# Substitutions in a nanobody designed against a DUF2188 protein

The target was a DUF2188 domain-containing protein from Sphingomonadaceae, possibly a single domain of it.

Target sequence: MVEIIPFRPAALRSAGHRVDVHDFVRIWVVVVWRGRAVLSQREFPEREDAVTYAQQRACELECSLIHHPTCAGGGSH

Starting nanobody, numbered sequentially rather than by an antibody scheme: QVQLQESGGGLVQAGGSLRLSCAASGSIFEDAIVDWDRQAPGKQRELVATILPLGRAIYADSVKGRFTISRDNAKNTVYLQMNSLKPEDTAVYYCNARRYDDDDRYEPYWGQGTQVTVSS

This is the structural model for those sequences.
């Protein structure tokens, strides 16, 4: 069975925005996406500053905030 | 379906240089975070270098100053220039790209790896 959820044009105003926080050990990078496009990219030497900024951007854009795991131990597939 | 292929690995003496290439079968790199990882025998895979969509490069402390990541979007290729190579750089090097598609799906792409062996 296919779940059908009514979709309204207004939902498109928030569609595709995401705020990602990437942890590169000594630098944290906040990337704001819309679809596949990067709207902004900002680097922070402290995790707490990156998270605070990312939370503010996600709130302003009414979108999800995604924290990516630390890259120091390598990525999985 | 876009695929990645690493090349340029080989055997080199300590102090030497190699340039690795990661070629994509389609135009994906301007919209992606591209990482070079490596894995030595008996060790966990580790991040070596990243190039961000807007061109900022990030390096692991162990390679900073010796390695340079770069991108040529016209050739759909990302490079890792490795200078002043050391035996501890011996590993299989993997390219991966991370991006979102038009449906908000996150599309990770991985290559098969290329062997780098640095002899003393």
């Amino acid at each position: 069975m296919v779940e059908i959820i009514p979709f309204r044009p207004a939902a498109l105003r928030s569609a595709g925005h995401r705020v990602d926080v990437h942890d590169f050990v000594r630098i944290w990078v906040v990337v704001v996406w819309r679809g596949r496009a990067v709207l902004s990219q900002r680097e922070f030497p402290e995790r707490e500053d990156a998270v605070t900024y990312a939370q503010q951007r996600a709130c302003e854009l009414e979108c999800s905030l995604i924290h990516h795991p630390t890259c120091a131990g390598g990525g999985s597939h | 379906q876009v695929q990645l292929q690493e090349s340029g690995g080989g055997l080199v003496q300590a102090g030497g240089s190699l340039r690795l290439s990661c070629a994509a079968s389609g135009s994906i790199f301007e919209d992606a975070i591209v990482d070079w990882d490596r894995q030595a025998p008996g060790k966990q895979r580790e991040l070596v270098a990243t190039i961000l969509p807007l061109g900022r490069a990030i390096y692991a402390d162990s390679v900073k100053g010796r390695f340079t990541i770069s991108r040529d979007n016209a050739k759909n290729t990302v490079y890792l220039q490795m200078n002043s190579l050391k035996p501890e750089d011996t590993a299989v090097y993997y390219c991966n790209a991370r991006r979102y598609d038009d449906d908000d799906r996150y599309e990770p792409y991985w290559g098969q790896g290329t062997q780098v062996t640095v002899s003393s």

All structures and effects of sequence changes described here were inferred from computational predictions, not measured.

## 1. Positions 50 and 100

The first mutant changed T to V at position 50 and Y to N at position 100. Predicted affinity stayed about level, and the starting design remained the reference. V50, like the threonine, lay against target F24. In CDR3, Y100 had rested on target R18, D20 and W33 and hydrogen-bonded to D20. N100 kept W33 and formed hydrogen bonds with target R18, G35 and R36. The pose shifted, and contacts gained elsewhere may have offset those lost.

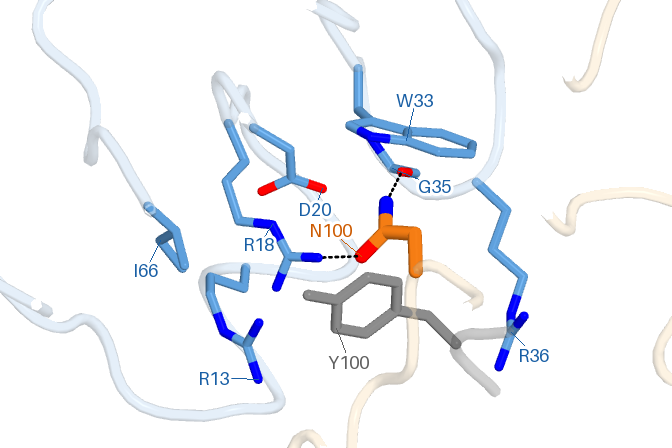
Y to N at position 100 near target R18, D20, W33, G35 and R36, with the old side chain gray, the new one orange and target residues blue. Throughout, dashed lines are the polar contacts of just the one model drawn; the discussion ignores those that don't recur across predictions.

## 2. Position 98

Changing R to E at position 98 was predicted to weaken binding severely. This CDR3 arginine had only grazed target H22 and F24, yet the mutant could not be placed reliably on the target. Such light contacts did not explain the loss, although charge reversal might have disturbed the loop.

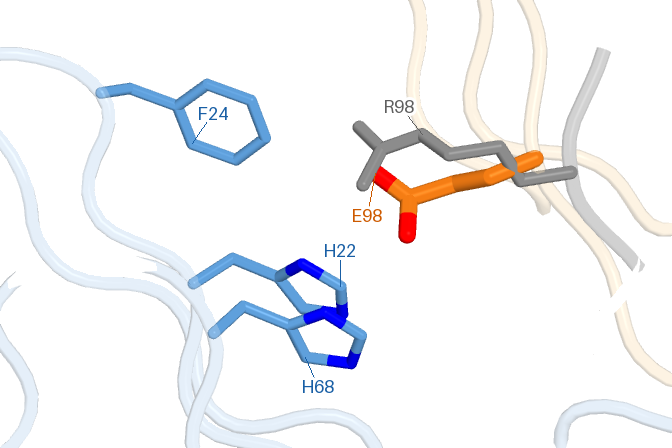
R to E at position 98, with target H22, F24 and H68.

## 3. Positions 52 and 56

With L to Q at position 52 and R to H at position 56, predicted affinity fell. In CDR2, L52 had packed against target F24, V29 and Q41, while R56 formed a salt bridge with target E43. No dependable complex emerged. Either a polar amide on a largely nonpolar patch or the loss of a full positive charge could have been responsible.

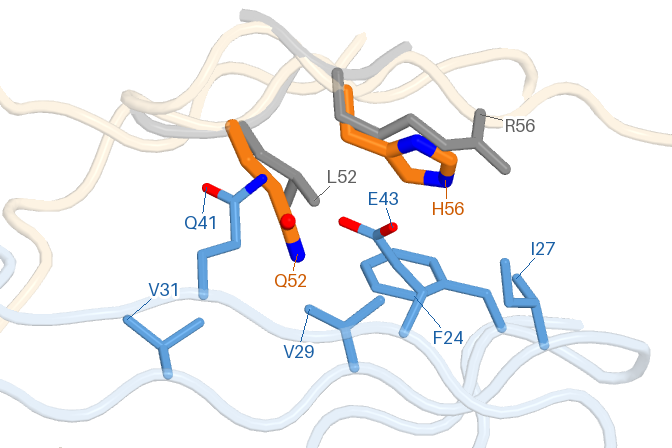
L to Q at position 52 and R to H at position 56, overlaid on the reference pose near target F24, V29, Q41 and E43.

## 4. Positions 52 and 101

Combining L to D at position 52 with D to L at position 101 was computed to be unfavorable. The binding mode became uncertain. D101 in CDR3 had only brushed target G35 and R36, so suspicion fell more on the carboxylate replacing leucine beside target F24 and V29, though the effects were not separated.

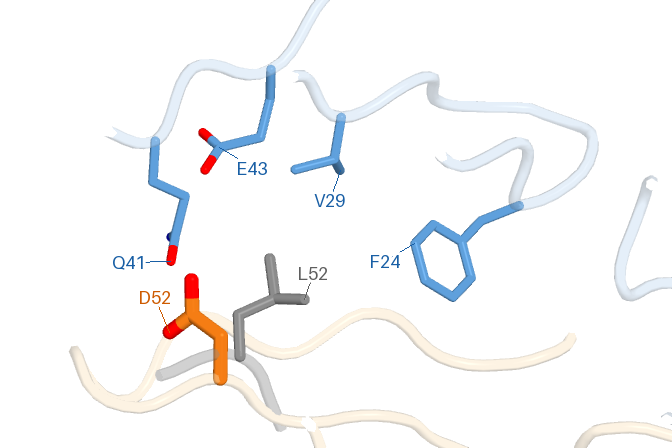
L to D at position 52, overlaid on the reference pose with target F24, V29, Q41 and E43.

## 5. Positions 52 and 106

This mutant carried L to S at position 52 and Y to F at position 106. Predicted affinity fell steeply, and no trustworthy pose was found. Serine was probably too small and polar to cover target F24 and V29 as leucine had. Y106 in CDR3 had made only marginal contact with target H22 and H68, and its share could not be judged from this pair.

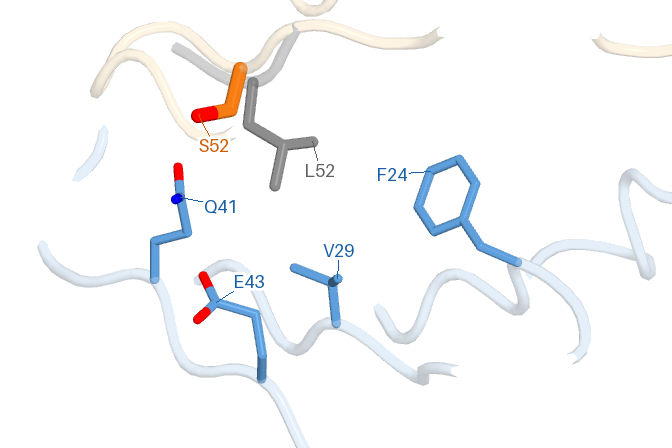
L to S at position 52, superimposed on the reference pose beside target F24, V29, Q41 and E43.

## 6. Position 100

Substituting Y to A at position 100 was predicted to diminish binding. The mutant's placement was unresolved. A methyl group could neither span target R18, D20 and W33 nor form a hydrogen bond. Since the asparagine mutant had held level, this site appeared to need some reach or polar contact, though not necessarily a ring.

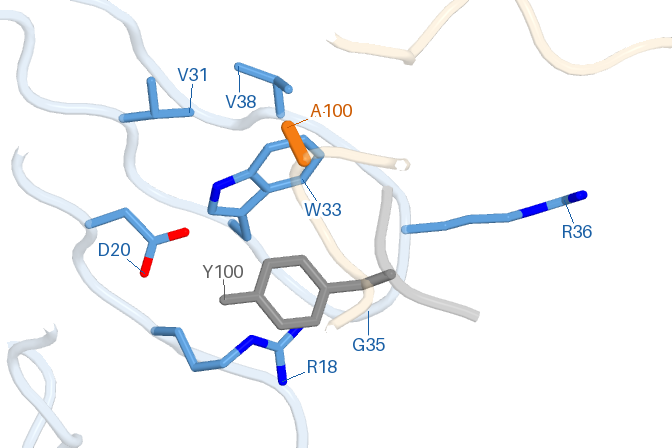
Y to A at position 100, laid onto the reference pose near target R18, D20 and W33.

## 7. Positions 31 and 58

The pairing of D to Y at position 31 and I to F at position 58 was computed to be highly unfavorable. D31 in CDR1 had sat at the fringe of target W33 and R36, and I58 in CDR2 had nestled against target F24 and I27. The mutant lacked a convincing pose, perhaps because one or both larger rings crowded the interface.

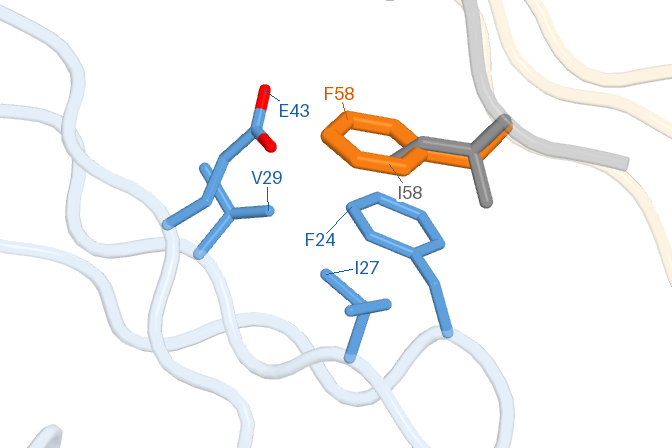
I to F at position 58, with target F24, I27, V29 and E43.

## 8. Positions 52 and 100

When L to S at position 52 accompanied Y to W at position 100, predicted affinity fell sharply. No reliable arrangement was obtained. Tryptophan lacked the hydroxyl that tyrosine offered target D20, but serine again removed the leucine from target F24 and V29, so the larger ring could not be blamed independently.

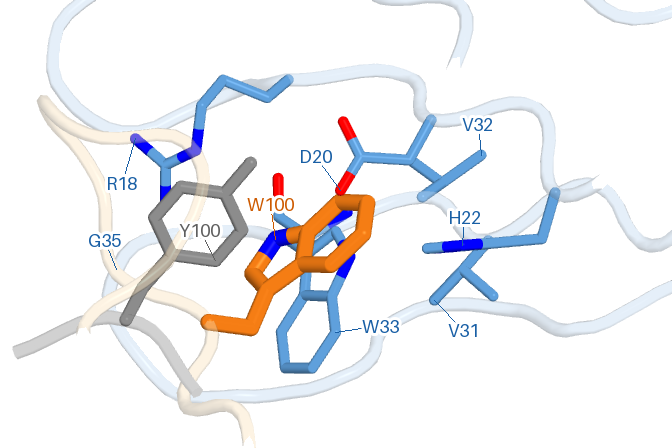
Y to W at position 100, overlaid on the reference pose among target R18, D20, H22 and W33.

## 9. Position 106

On its own, Y to F at position 106 was predicted to boost binding greatly, and this mutant became the reference. Where tyrosine had scarcely reached target H22 and H68, phenylalanine packed against both and against W33. Removing the hydroxyl plausibly let the ring settle among these aromatic side chains without burying a polar group.

Elsewhere, binder D31 gained a hydrogen bond to the target V38 backbone, L52 reached target E43, and L54 reached target S40. The result also implicated serine 52 in the loss seen with the fifth mutant.

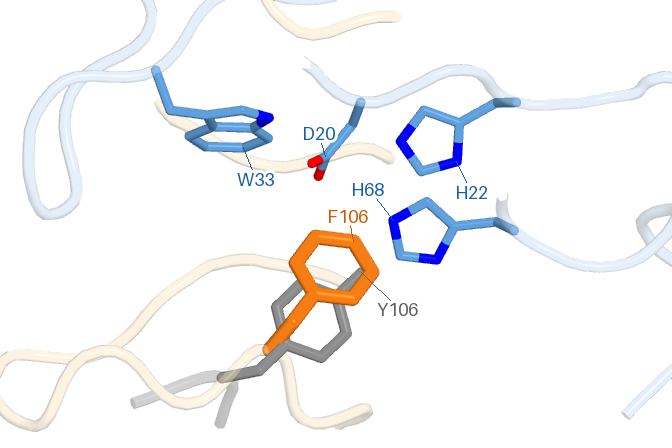
Y to F at position 106, with target D20, H22, W33 and H68.

## 10. Positions 31 and 102

Predicted affinity rose with D to N at position 31 and D to E at position 102, and both were carried into the new reference. N31 preserved the aspartate's contact with target A37 and hydrogen bond to the V38 backbone, and additionally leaned on R36. In CDR3, E102 retained the packing and salt bridge with target R36. Binder L52 and D61 lost packing against target E43 and R26, respectively. The neutral amide may have suited the backbone site better, but neither substitution was tested alone.

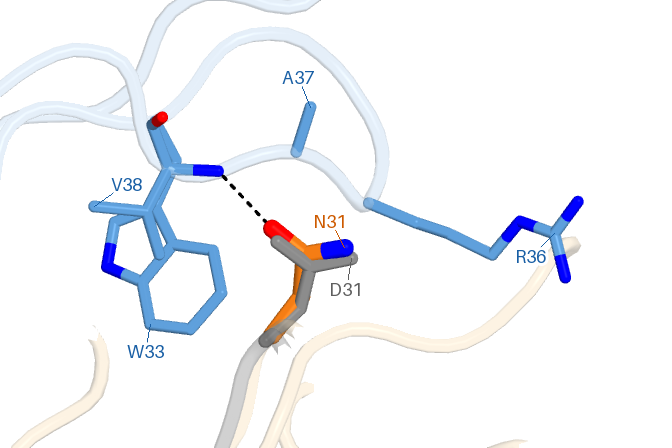
D to N at position 31, with target W33, R36, A37 and V38.

## 11. Position 98

The substitution R to Q at position 98 was predicted to weaken binding. Arginine had lightly touched target H22, F24, W33 and C71, whereas glutamine packed against and hydrogen-bonded to the target's terminal H77. The contacts did not account for the decline. Together with the glutamate result, it suggested that arginine's charge or length mattered indirectly.

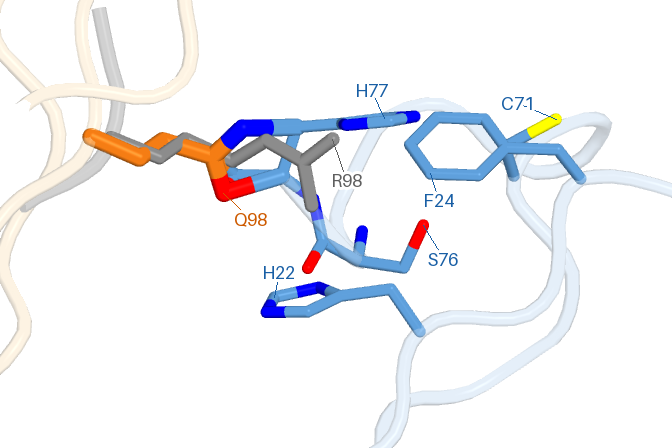
R to Q at position 98, with target H22, F24, C71 and H77.

## 12. Positions 31 and 56

Introducing N to V at position 31 and R to I at position 56 made predicted affinity fall substantially. Binder V31 only skimmed target W33 and R36, giving up the asparagine's packing and its hydrogen bond to the V38 backbone. I56 lay against target Q41 and E43 but could not form the salt bridge, and binder E102 lost packing on target R36. Nonpolar contact apparently did not compensate for the polar interactions removed.

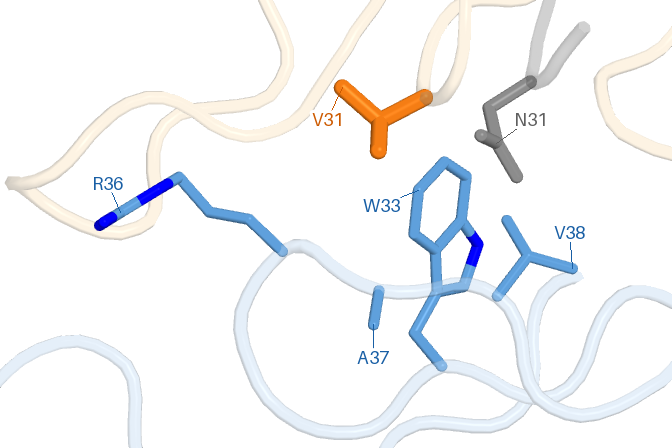
N to V at position 31, beside target W33, R36, A37 and V38.

## 13. Positions 35 and 100

The mutant with D to N at position 35 and Y to T at position 100 was predicted to diminish binding markedly. At the end of CDR1, N35 lost the aspartate's faint contact with target F24. T100 still touched target R18 and W33 but no longer engaged D20. Although binder P53 gained target W33, N31 lost its hold on target R36, A37 and V38, suggesting that the disturbance spread beyond the substituted sites.

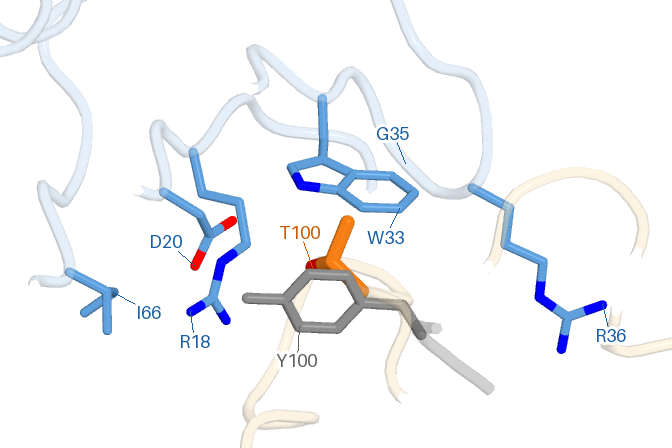
Y to T at position 100, with target R18, D20 and W33.

## 14. Positions 54 and 55

Two adjacent CDR2 substitutions, L to V at position 54 and G to A at position 55, were computed to be strongly unfavorable. V54 retained contact with target V38 and Q41, including the backbone hydrogen bond to Q41, but no longer reached S40. A55 lost glycine's slight contact with Q41, and binder E102 lost packing on target R36. These changes seemed small for the effect; replacing the flexible glycine may also have strained the turn.

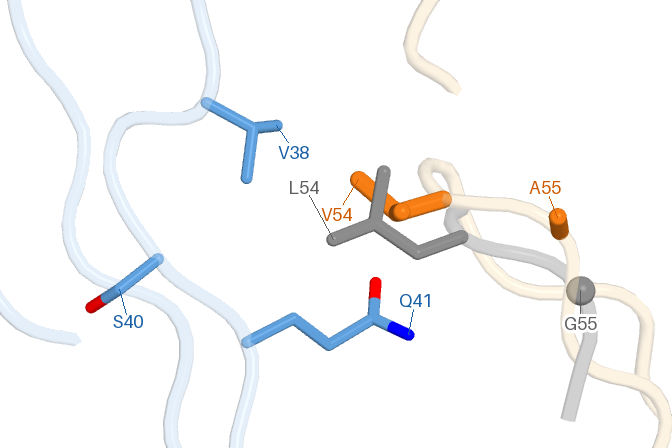
L to V at position 54 and G to A at position 55, with target V38, S40 and Q41.

## 15. Positions 98 and 106

With R to L at position 98 and F to Y at position 106, predicted affinity fell heavily. The complex could not be modelled with confidence. The mutant returned a hydroxyl to the ring facing target H22, W33 and H68 and removed the lightly contacting arginine. Earlier single substitutions suggested that both changes contributed.

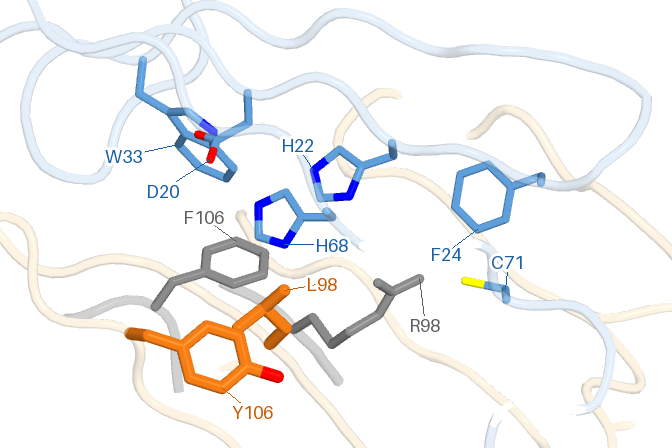
R to L at position 98 and F to Y at position 106, with target H22, F24, W33 and H68.

## 16. Positions 54 and 106

Exchanging L to F at position 54 and F to L at position 106 was predicted to weaken binding considerably. No well-defined pose resulted. A ring may have been too bulky where L54 met target V38, S40 and Q41, or leucine may have fitted target H22, W33 and H68 less well than flat F106.

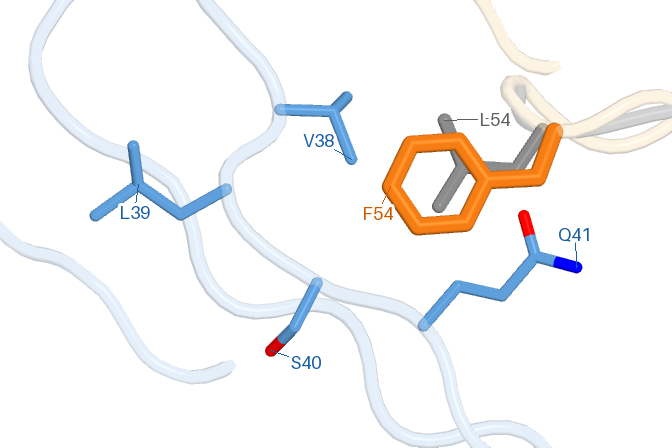
L to F at position 54, superimposed on the reference pose beside target V38, S40 and Q41.

## 17. Positions 33 and 104

Together, I to F at position 33 and D to L at position 104 were predicted to strengthen binding, and the mutant became the reference. In CDR1, I33 had contacted only target H22, while F33 also covered target F24 and V31. In CDR3, L104 traded the aspartate's salt bridge with target R18 for packing against G35.

Binder N31, L52 and Y100 gained packing on target V38, E43 and R36, respectively, while E102 lost its packing on R36. Broader nonpolar contact plausibly outweighed the lost ion pair, although the credit could not be divided.

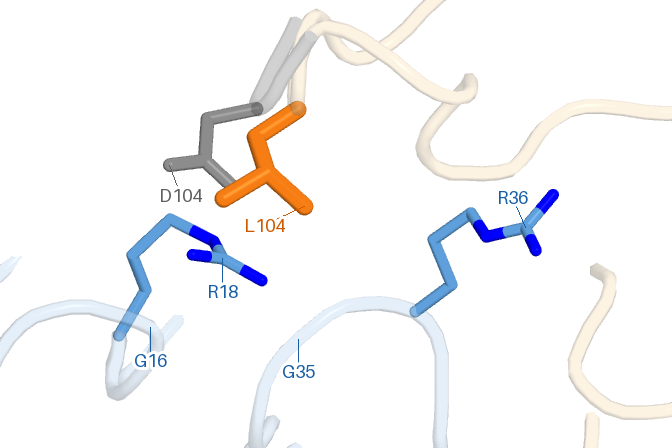
D to L at position 104, with target R18, G35 and R36.

## 18. Positions 58 and 100

Changing I to S at position 58 and Y to P at position 100 produced a large fall in predicted affinity. The mutant's position on the target was uncertain. Serine would have offered little to target F24 and I27, which isoleucine had covered. Proline could have distorted CDR3 while sacrificing tyrosine's contacts with target R18, D20, W33 and R36.

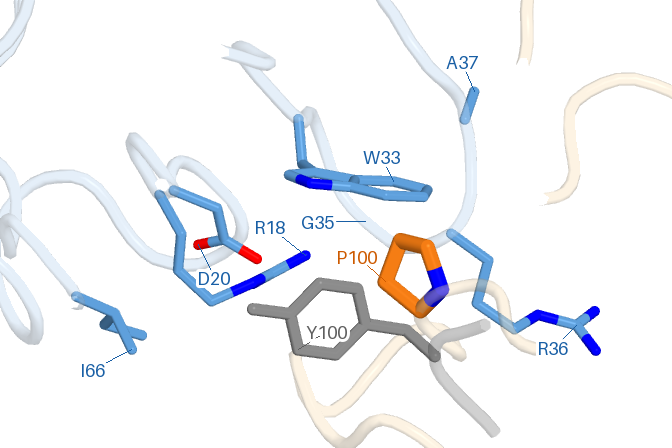
Y to P at position 100, overlaid on the reference pose near target R18, D20, W33 and R36.

## The resulting design and the target's preferences

The best design was the seventeenth mutant, with a confidently modelled interface and far higher predicted affinity than the start. It differed from the start at N31, F33, E102, L104 and F106.

Final sequence: QVQLQESGGGLVQAGGSLRLSCAASGSIFENAFVDWDRQAPGKQRELVATILPLGRAIYADSVKGRFTISRDNAKNTVYLQMNSLKPEDTAVYYCNARRYDEDLRFEPYWGQGTQVTVSS

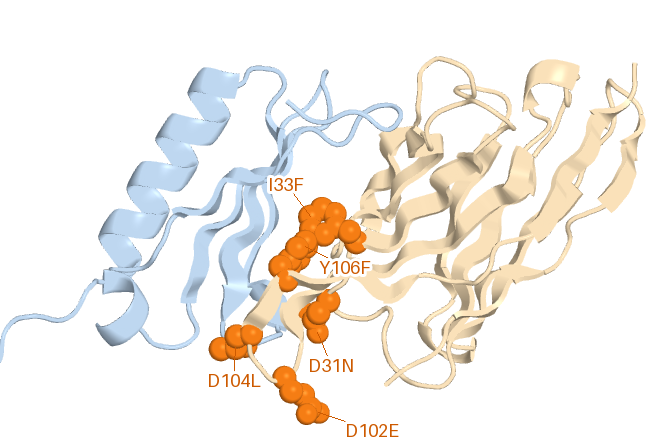
The final complex, with the target pale blue, the binder pale orange and side chains that differ from the start as orange spheres.

The predictions favored nonpolar coverage of the target's exposed aromatic residues. The clearest preference was for phenylalanine over tyrosine at binder position 106, against target H22, W33 and H68. Target F24 was surrounded by binder F33, L47, T50, L52 and I58, while P53 and L54 covered target V38.

Around this core, the favored designs kept specific polar partners: binder N31 for the target V38 backbone, the L54 backbone for target Q41, Y100 for target D20, and R56 and D61 for target E43 and R26. The salt bridge from position 104 appeared dispensable, at least alongside F33.

The predictions argued against replacing R98, despite its sparse contacts, and against alanine at position 100, where only the asparagine mutant matched tyrosine. With less certainty, because the substitutions came in pairs, they also disfavored polar residues at position 52, loss of the positive charge at 56, valine or tyrosine at 31, and changes to L54, G55 or I58.